# Fitting a Minibinder to 3-Isopropylmalate Dehydratase

An arginine projects from a helix of our target, the small subunit of 3-isopropylmalate dehydratase, offering both a positive charge and a long hydrocarbon stem. Our 74-residue minibinder lays its strands across this helix and its neighbors.

Target: MRVWRYGDDINTDQLFPGKYTYTCATPEEIKPHLLEDLDPSFASEVREGDIIIAGKNFGCGSSREQPVVGLRAAGIRAIIAESFARIFYRAAINQGLILIECPGAVHAYREGDEILLDVERGELSVGGKRFTFPPLPEEILAIRRAGGLLPYTREKLREKRKSQE

Starting binder: REFFEYLALMQGDFEEYFEELSSLAERHGGDIYVSPEDDAYIFAFDPGDYLYIFVLLRDDDDAFVLGLRFRRRR

The two are predicted to dock like this:
């Protein structure tokens, strides 16, 4: 697990360049361009289970879902930040990307620190210091397990139709 | 922010739900997301202390709607 550290006001264009807005639609088309301008090594080096840690107002800018689709598809386990832009929070729920608002952990983090995360228990360790955050609602975890809000909804529809048999 | 409420699973007319949800999103400065699969829409808006998300899945002339509500702190 690698930790990708960034600063304040990381906007959606930094996460996914605007020039690709109308030409990249699928996760496979989006992933190669993630953070192309901010951190060119990210797209080629990111691995399933990696974590982003950042400052204030993460995901500010436009309402495009592409940055969130890409980060989820690249295998980002969670994003830990001091705060998130409202519109990014909406998109993250839709895609099942886990967002953790934990200013204390962000302030404690130093480059090279180990991060241990238990999303289900709401527990986070940064450089050996322990932090807690409210455990995520079961429905948020279920949306993540289903692979996003749309797969989750399709599962609910299938369950409803089976109960009518 | 961590408070979650499951609102409903509903079936009904696609165009009727699409028009109603679009109107709600527009009134509250929300967003409409089109799925990579063109048969689905997500409506998101956050009046007051809550974030509302509705998923509209098309099923021929009918629709399946899932509604979710999250409480925001501050």
């Amino acid at each position: 697990m690698r930790v990708w550290r960034y600063g304040d006001d990381i906007n959606t264009d930094q996460l996914f360049p605007g020039k690709y807005t109308y030409t990249c639609a699928t996760p496979e088309e989006i992933k190669p361009h993630l953070l192309e301008d901010l951190d060119p090594s990210f797209a080629s080096e990111v691995r399933e289970g990696d974590i982003i840690i950042a400052g204030k107002n993460f995901g500010c800018g436009s309402s495009r879902e592409q940055p969130v689709v890409g980060l989820r598809a690249a295998g980002i386990r969670a994003i830990i930040a001091e705060s998130f832009a409202r519109i990014f929070y909406r998109a993250a729920i839709n895609q099942g990307l886990i967002l953790i608002e934990c200013p204390g952990a962000v302030h404690a983090y130093r480059e090279g620190d180990e991060i241990l995360l238990d999303v289900e228990r709401g527990e986070l360790s940064v450089g050996g210091k322990r932090f807690t955050f409210p455990p995520l609602p079961e429905e948020i975890l279920a949306i993540r397990r289903a692979g996003g809000l749309l797969p989750y909804t399709r599962e609910k529809l299938r369950e409803k139709r089976k109960s009518q048999e | 922010r961590e408070f979650f409420e499951y609102l409903a699973l509903m079936q009904g007319d696609f165009e009727e739900y699409f028009e109603e949800l679009s109107s709600l999103a527009e009134r509250h400065g929300g967003d409409i997301y089109v799925s990579p699969e063109d048969d689905a829409y997500i409506f998101a808006f956050d009046p007051g202390d809550y974030l509302y998300i509705f998923v509209l899945l098309r099923d021929d002339d009918d629709a399946f709607v899932l509604g979710l509500r999250f409480r925001r702190r501050r």

That arginine is the target's R90. Each round makes one or more swaps in the parent, the best binder so far. All structures and outcomes come from computer prediction, not from experiment.

## Round 1

With Y to R at position 33 and F to E at position 45, affinity will probably decrease. The parent's Y33 rests against target E65, while its F45 only grazes R90. Both new charges look complementary to those partners, yet the variant cannot be placed reliably, and we cannot tell which swap is responsible.

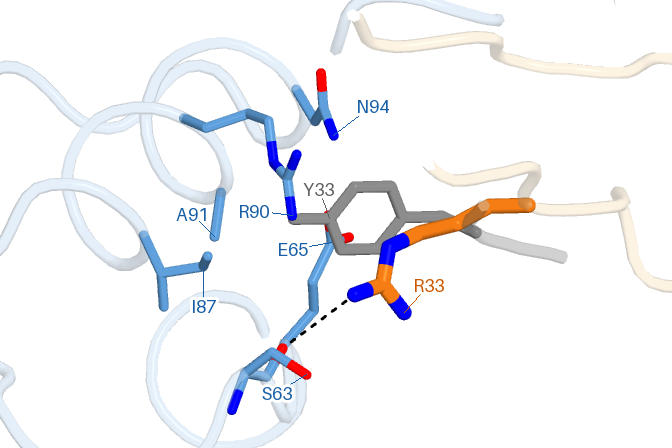
Y to R at position 33 near target E65 and R90, with the old side chain gray, the new one orange and target residues blue. These views use one predicted model apiece and draw its polar contacts as dashes; the discussion ignores those that don't recur across predictions.

## Round 2

The variant with I to T at position 42 and F to Y at position 70 is predicted to engage the target far less strongly than the parent. Binder I42 nestles against target N94, L149 and L150, and binder F70 against I93 and I140. Each swap brings a hydroxyl into largely greasy surroundings, which may be costly, but no dependable complex emerges to confirm this.

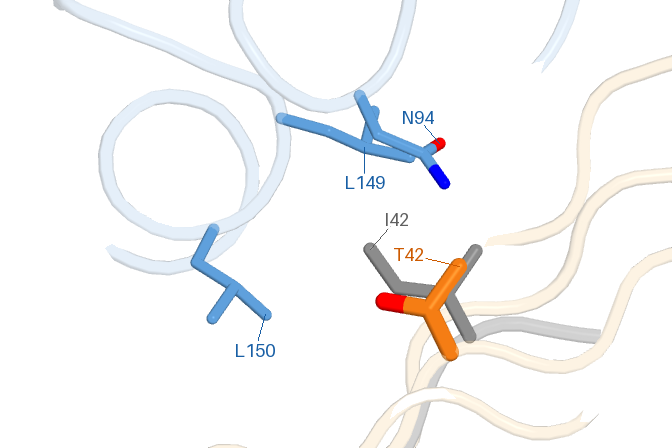
I to T at position 42, with target N94, L149 and L150.

## Round 3

If we swap L to I at position 66, the binder is expected to bind much worse. Its L66 lies against target Y152 and T153. Isoleucine is equally hydrophobic but branches closer to the backbone. The variant's placement is uncertain, and the contacts do not explain so large a loss.

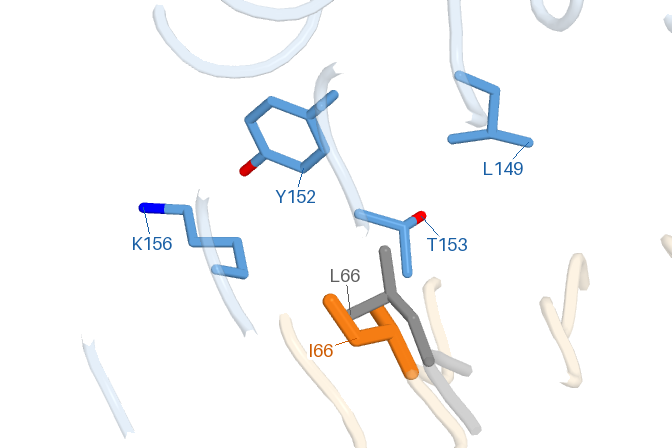
L to I at position 66, beside target Y152 and T153.

## Round 4

Swapping I to F at position 42 makes predicted binding far weaker, with no trustworthy binding geometry. Phenylalanine keeps the hydrophobic character but adds a broad, rigid ring. We can infer that the space by target N94, L149 and L150 is selective about shape.

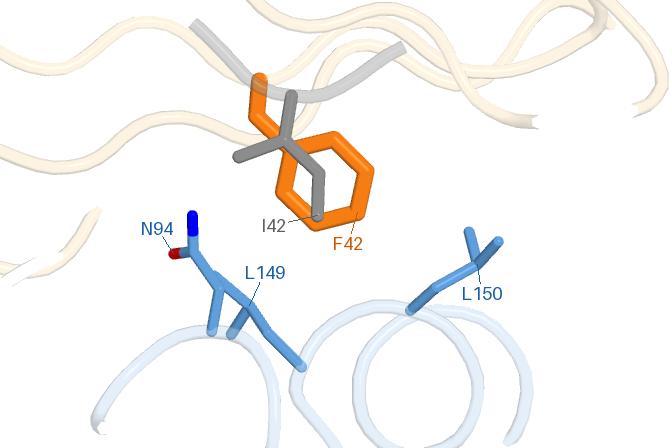
I to F at position 42, among target N94, L149 and L150.

## Round 5

For L to F at position 68, the computed outcome is negative for binding. Binder L68 only brushes target I143 and L149, so a larger residue might seem to fill a gap. Instead the docking becomes uncertain, suggesting that the spare room does not suit a ring.

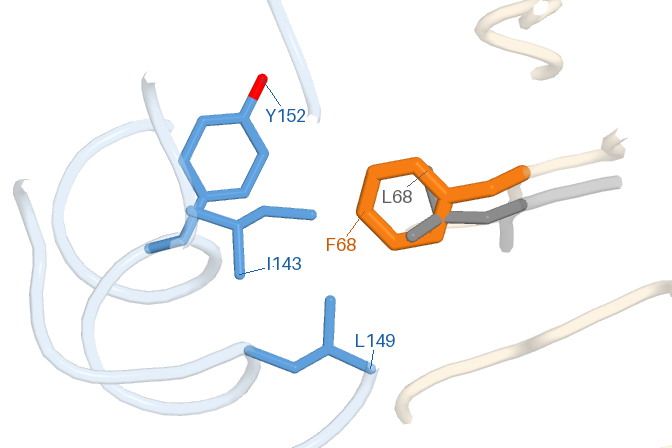
L to F at position 68, near target I143, L149 and Y152.

## Round 6

Set E to T at position 37 and D to P at position 59 against the parent, and the predicted advantage goes heavily to the parent. The binder's loop residue E37 has no lasting partner, but its D59 forms a salt bridge with target R161. Proline removes that charge and disrupts strand hydrogen bonding. It is the likelier culprit, though the swaps are not separated and the variant has no reliable placement.

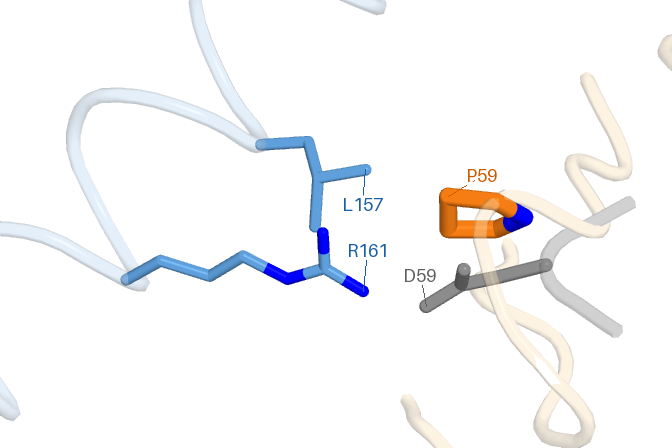
D to P at position 59, with target L157 and R161.

## Round 7

Given A to I at position 44 and L to H at position 57, affinity will probably fall sharply. Binder A44 just reaches target R90, while L57 leans on T153 and R154. Isoleucine could crowd the first site, or a polar ring could fit the second poorly. Without a credible complex, both remain guesses.

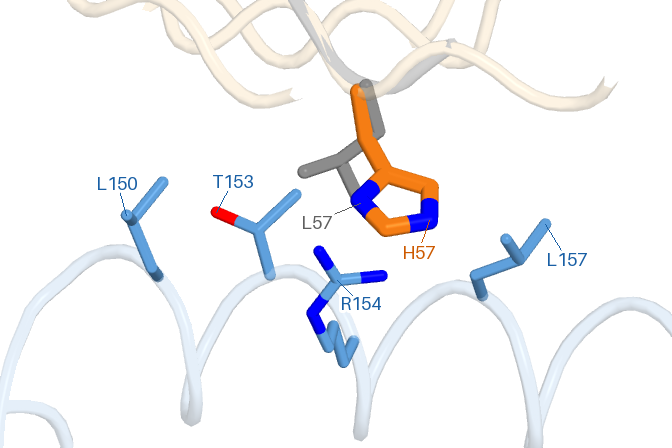
L to H at position 57, overlaid on the parent's pose near target T153 and R154.

## Round 8

The variant with Y to E at position 6 engages the target more strongly in the prediction. Binder Y6, on the first strand, has no steady partner, whereas glutamate forms a salt bridge with target K156. An idle side chain gains a complementary charge, which plausibly explains the gain. This variant becomes the parent.

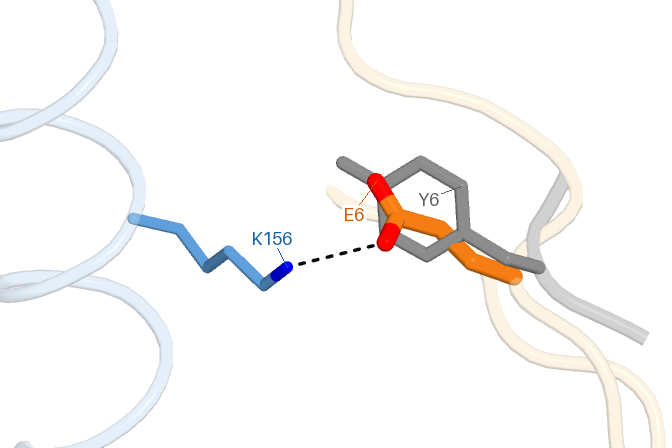
Y to E at position 6, beside target K156.

## Round 9

If D to V is made at position 38, the binder is expected to bind worse. Its loop residue D38 has a backbone hydrogen bond with target R154, while valine simply rests against that arginine. Losing the bond, along with a negative charge near a positive one, probably outweighs the nonpolar contact.

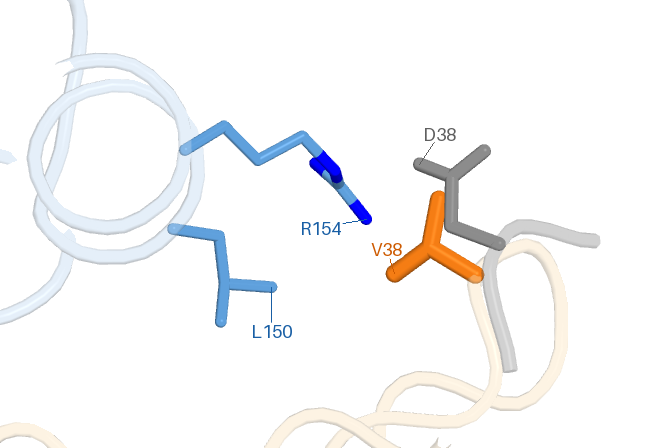
D to V at position 38, with target L150 and R154.

## Round 10

Swapping D to L at position 46 and L to R at position 51 greatly weakens predicted binding. Binder D46 forms salt bridges with target R86 and R90, and L51 sits against Y89 and R90. The pair removes a negative charge and adds a positive one beside these arginines. Repulsion is a reasonable inference, although the variant finds no convincing orientation.

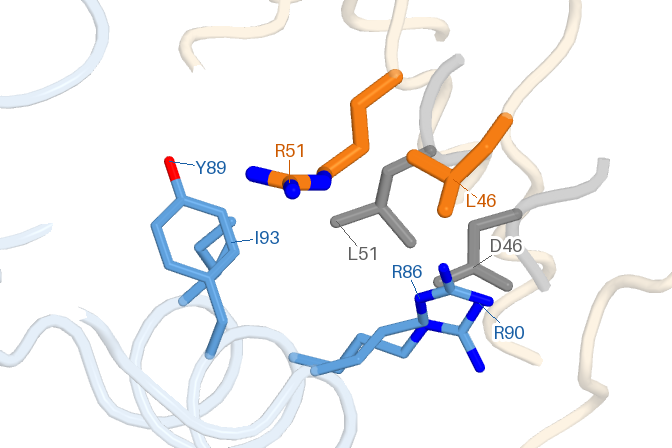
D to L at position 46 and L to R at position 51, near target R86, Y89 and R90.

## Round 11

For L to W at position 68, the computed effect on binding is unfavorable. Tryptophan makes fuller contact than leucine, reaching target L149, Y152 and T153. Meanwhile binder L66 loses Y152, and binder F64 trades T153 for R161. As round 5 also suggests, a ring here seems to disturb the surrounding fit.

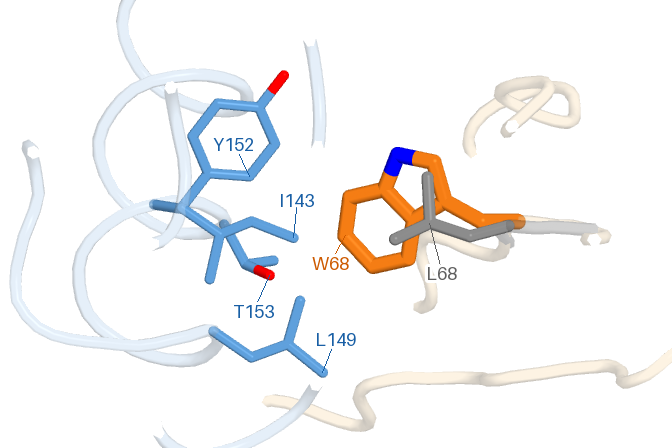
W replacing L at position 68, among target L149, Y152 and T153.

## Round 12

Compare S to Y at position 35 plus L to M at position 57 with the parent, and the predicted advantage goes to the variant. Binder S35 scarcely reaches target L150, but tyrosine lies against L150 and E65 and hydrogen-bonds to E65. Flexible M57 keeps leucine's contacts with T153 and R154 and adds L150. Either or both may drive the gain, and both are carried forward.

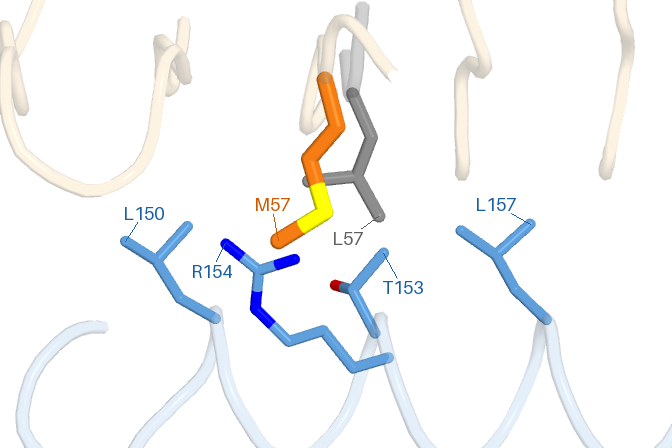
L to M at position 57, with target L150, T153 and R154.

## Round 13

With E to Q at position 2 and E to D at position 6, affinity will probably stay about level. Binder Q2 settles against target Y89, which E2 only skims. The shorter D6 loses the salt bridge with K156. These effects may cancel, or both may be small. We keep the parent.

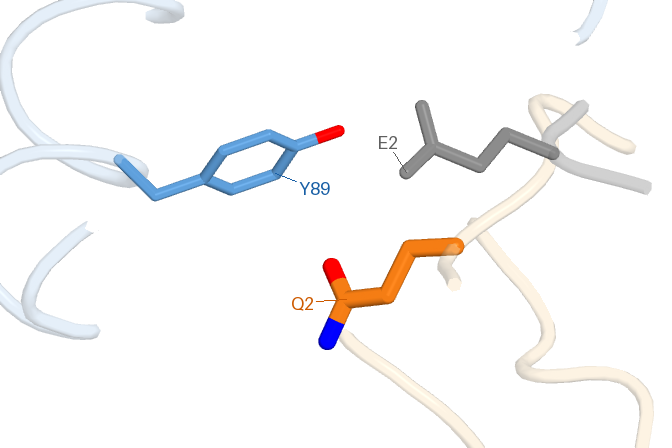
E to Q at position 2 near target Y89, with the parent overlaid on the variant's pose.

## Round 14

The variant with Y to F at position 33 and A to Q at position 44 is predicted to bind more strongly. Without the hydroxyl, binder F33 keeps target E65 and also meets I87, R90 and A91. Binder Q44 retains alanine's contact with R90 and hydrogen-bonds to the R90 backbone and to N94, using an amide that can both donate and accept.

Elsewhere, binder Y35 gains a hydrogen bond to N94, while D46 stops resting on R86 and L51 leaves Y89. The swaps share the credit, and both enter the parent.

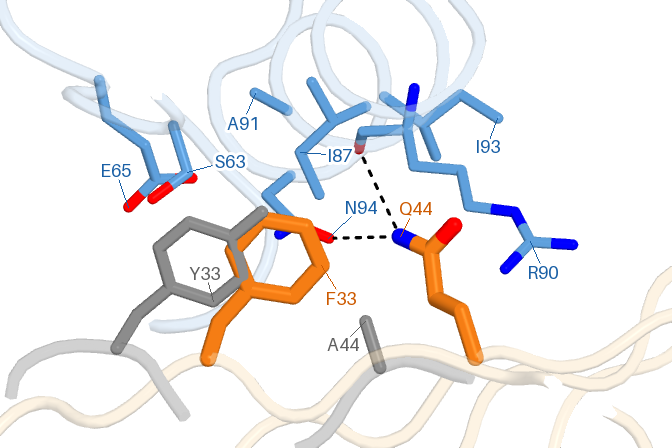
Y to F at position 33 and A to Q at position 44, around target E65, I87, R90, A91 and N94.

## Round 15

If we swap F to W at position 33 and L to I at position 66, the binder should, by prediction, bind about equally well. W33 keeps target E65, I87, R90 and A91, and I66 keeps Y152 and T153. Other contacts shuffle: binder Q11 gains K160, for example, while A40 loses L150.

Recall the large predicted cost of I66 in round 3. Its effect evidently depends on context, perhaps because this interface has more support elsewhere. The parent stays.

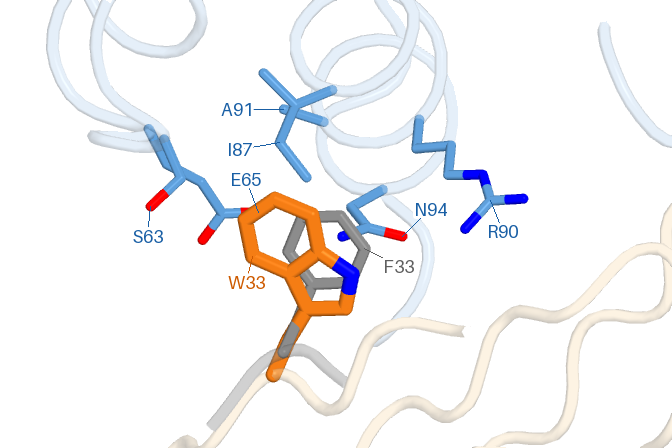
F to W at position 33, among target E65, I87, R90 and A91.

## Round 16

Swapping F to I at position 45 and D to S at position 46 leaves predicted binding about the same. Binder position 45 gives up a marginal contact with target R90, and S46 replaces the salt bridge to R90 with a hydrogen bond. Binder R74 gains a salt bridge to E101, while F70 loses P137. A neutral polar residue appears adequate at 46 in this setting. We retain the parent.

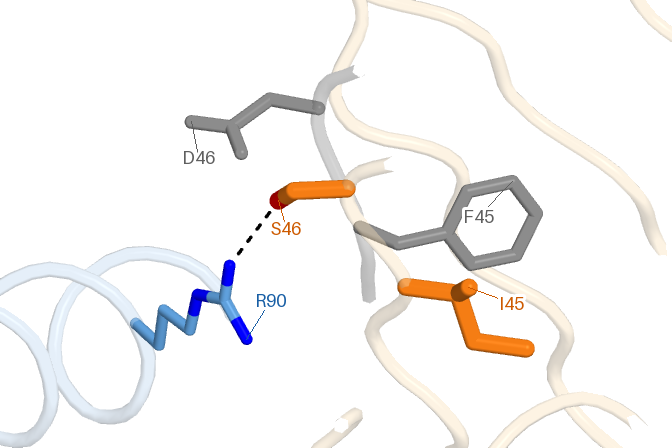
F to I at position 45 and D to S at position 46, near target R90.

## What the target wants

The best design comes from round 14 and carries E6, F33, Y35, Q44 and M57. It has a confidently modelled interface and far better predicted binding than the start.

Final binder: REFFEELALMQGDFEEYFEELSSLAERHGGDIFVYPEDDAYIFQFDPGDYLYIFVLMRDDDDAFVLGLRFRRRR

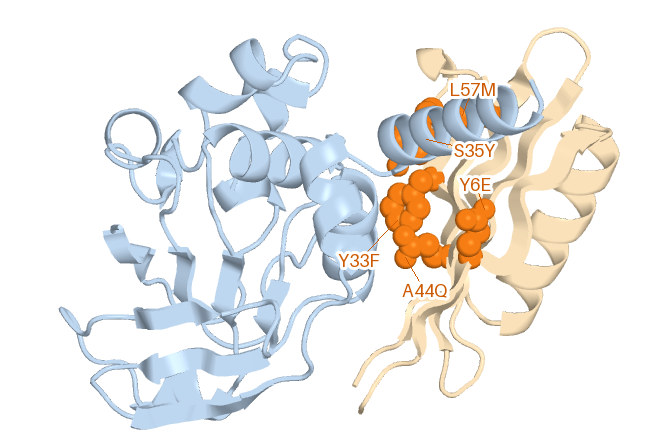
The final complex, with the target pale blue, the binder pale orange and the changed side chains as orange spheres.

Around target R90, the predictions favor an aromatic ring (F or W) at binder position 33 and hydrogen-bonding side chains, Y35 and Q44, reaching E65 and N94. Binder D31 and D46 pair with R90's charge, though serine can serve at 46.

Along target L149 to L157, they favor a fitted hydrophobic surface of binder I42, V55, M57, F64 and L66. Acidic D38 and D59 meet target R154 and R161. Glutamate at 6 is also favored, although its bridge to K156 is not a steady feature of the final model.

The predictions disfavor aromatic rings at 42 and 68, and valine at 38. More tentatively, since these swaps come in pairs, they argue against arginine at 33 or 51, proline at 59, and polar replacements at 42, 57 or 70.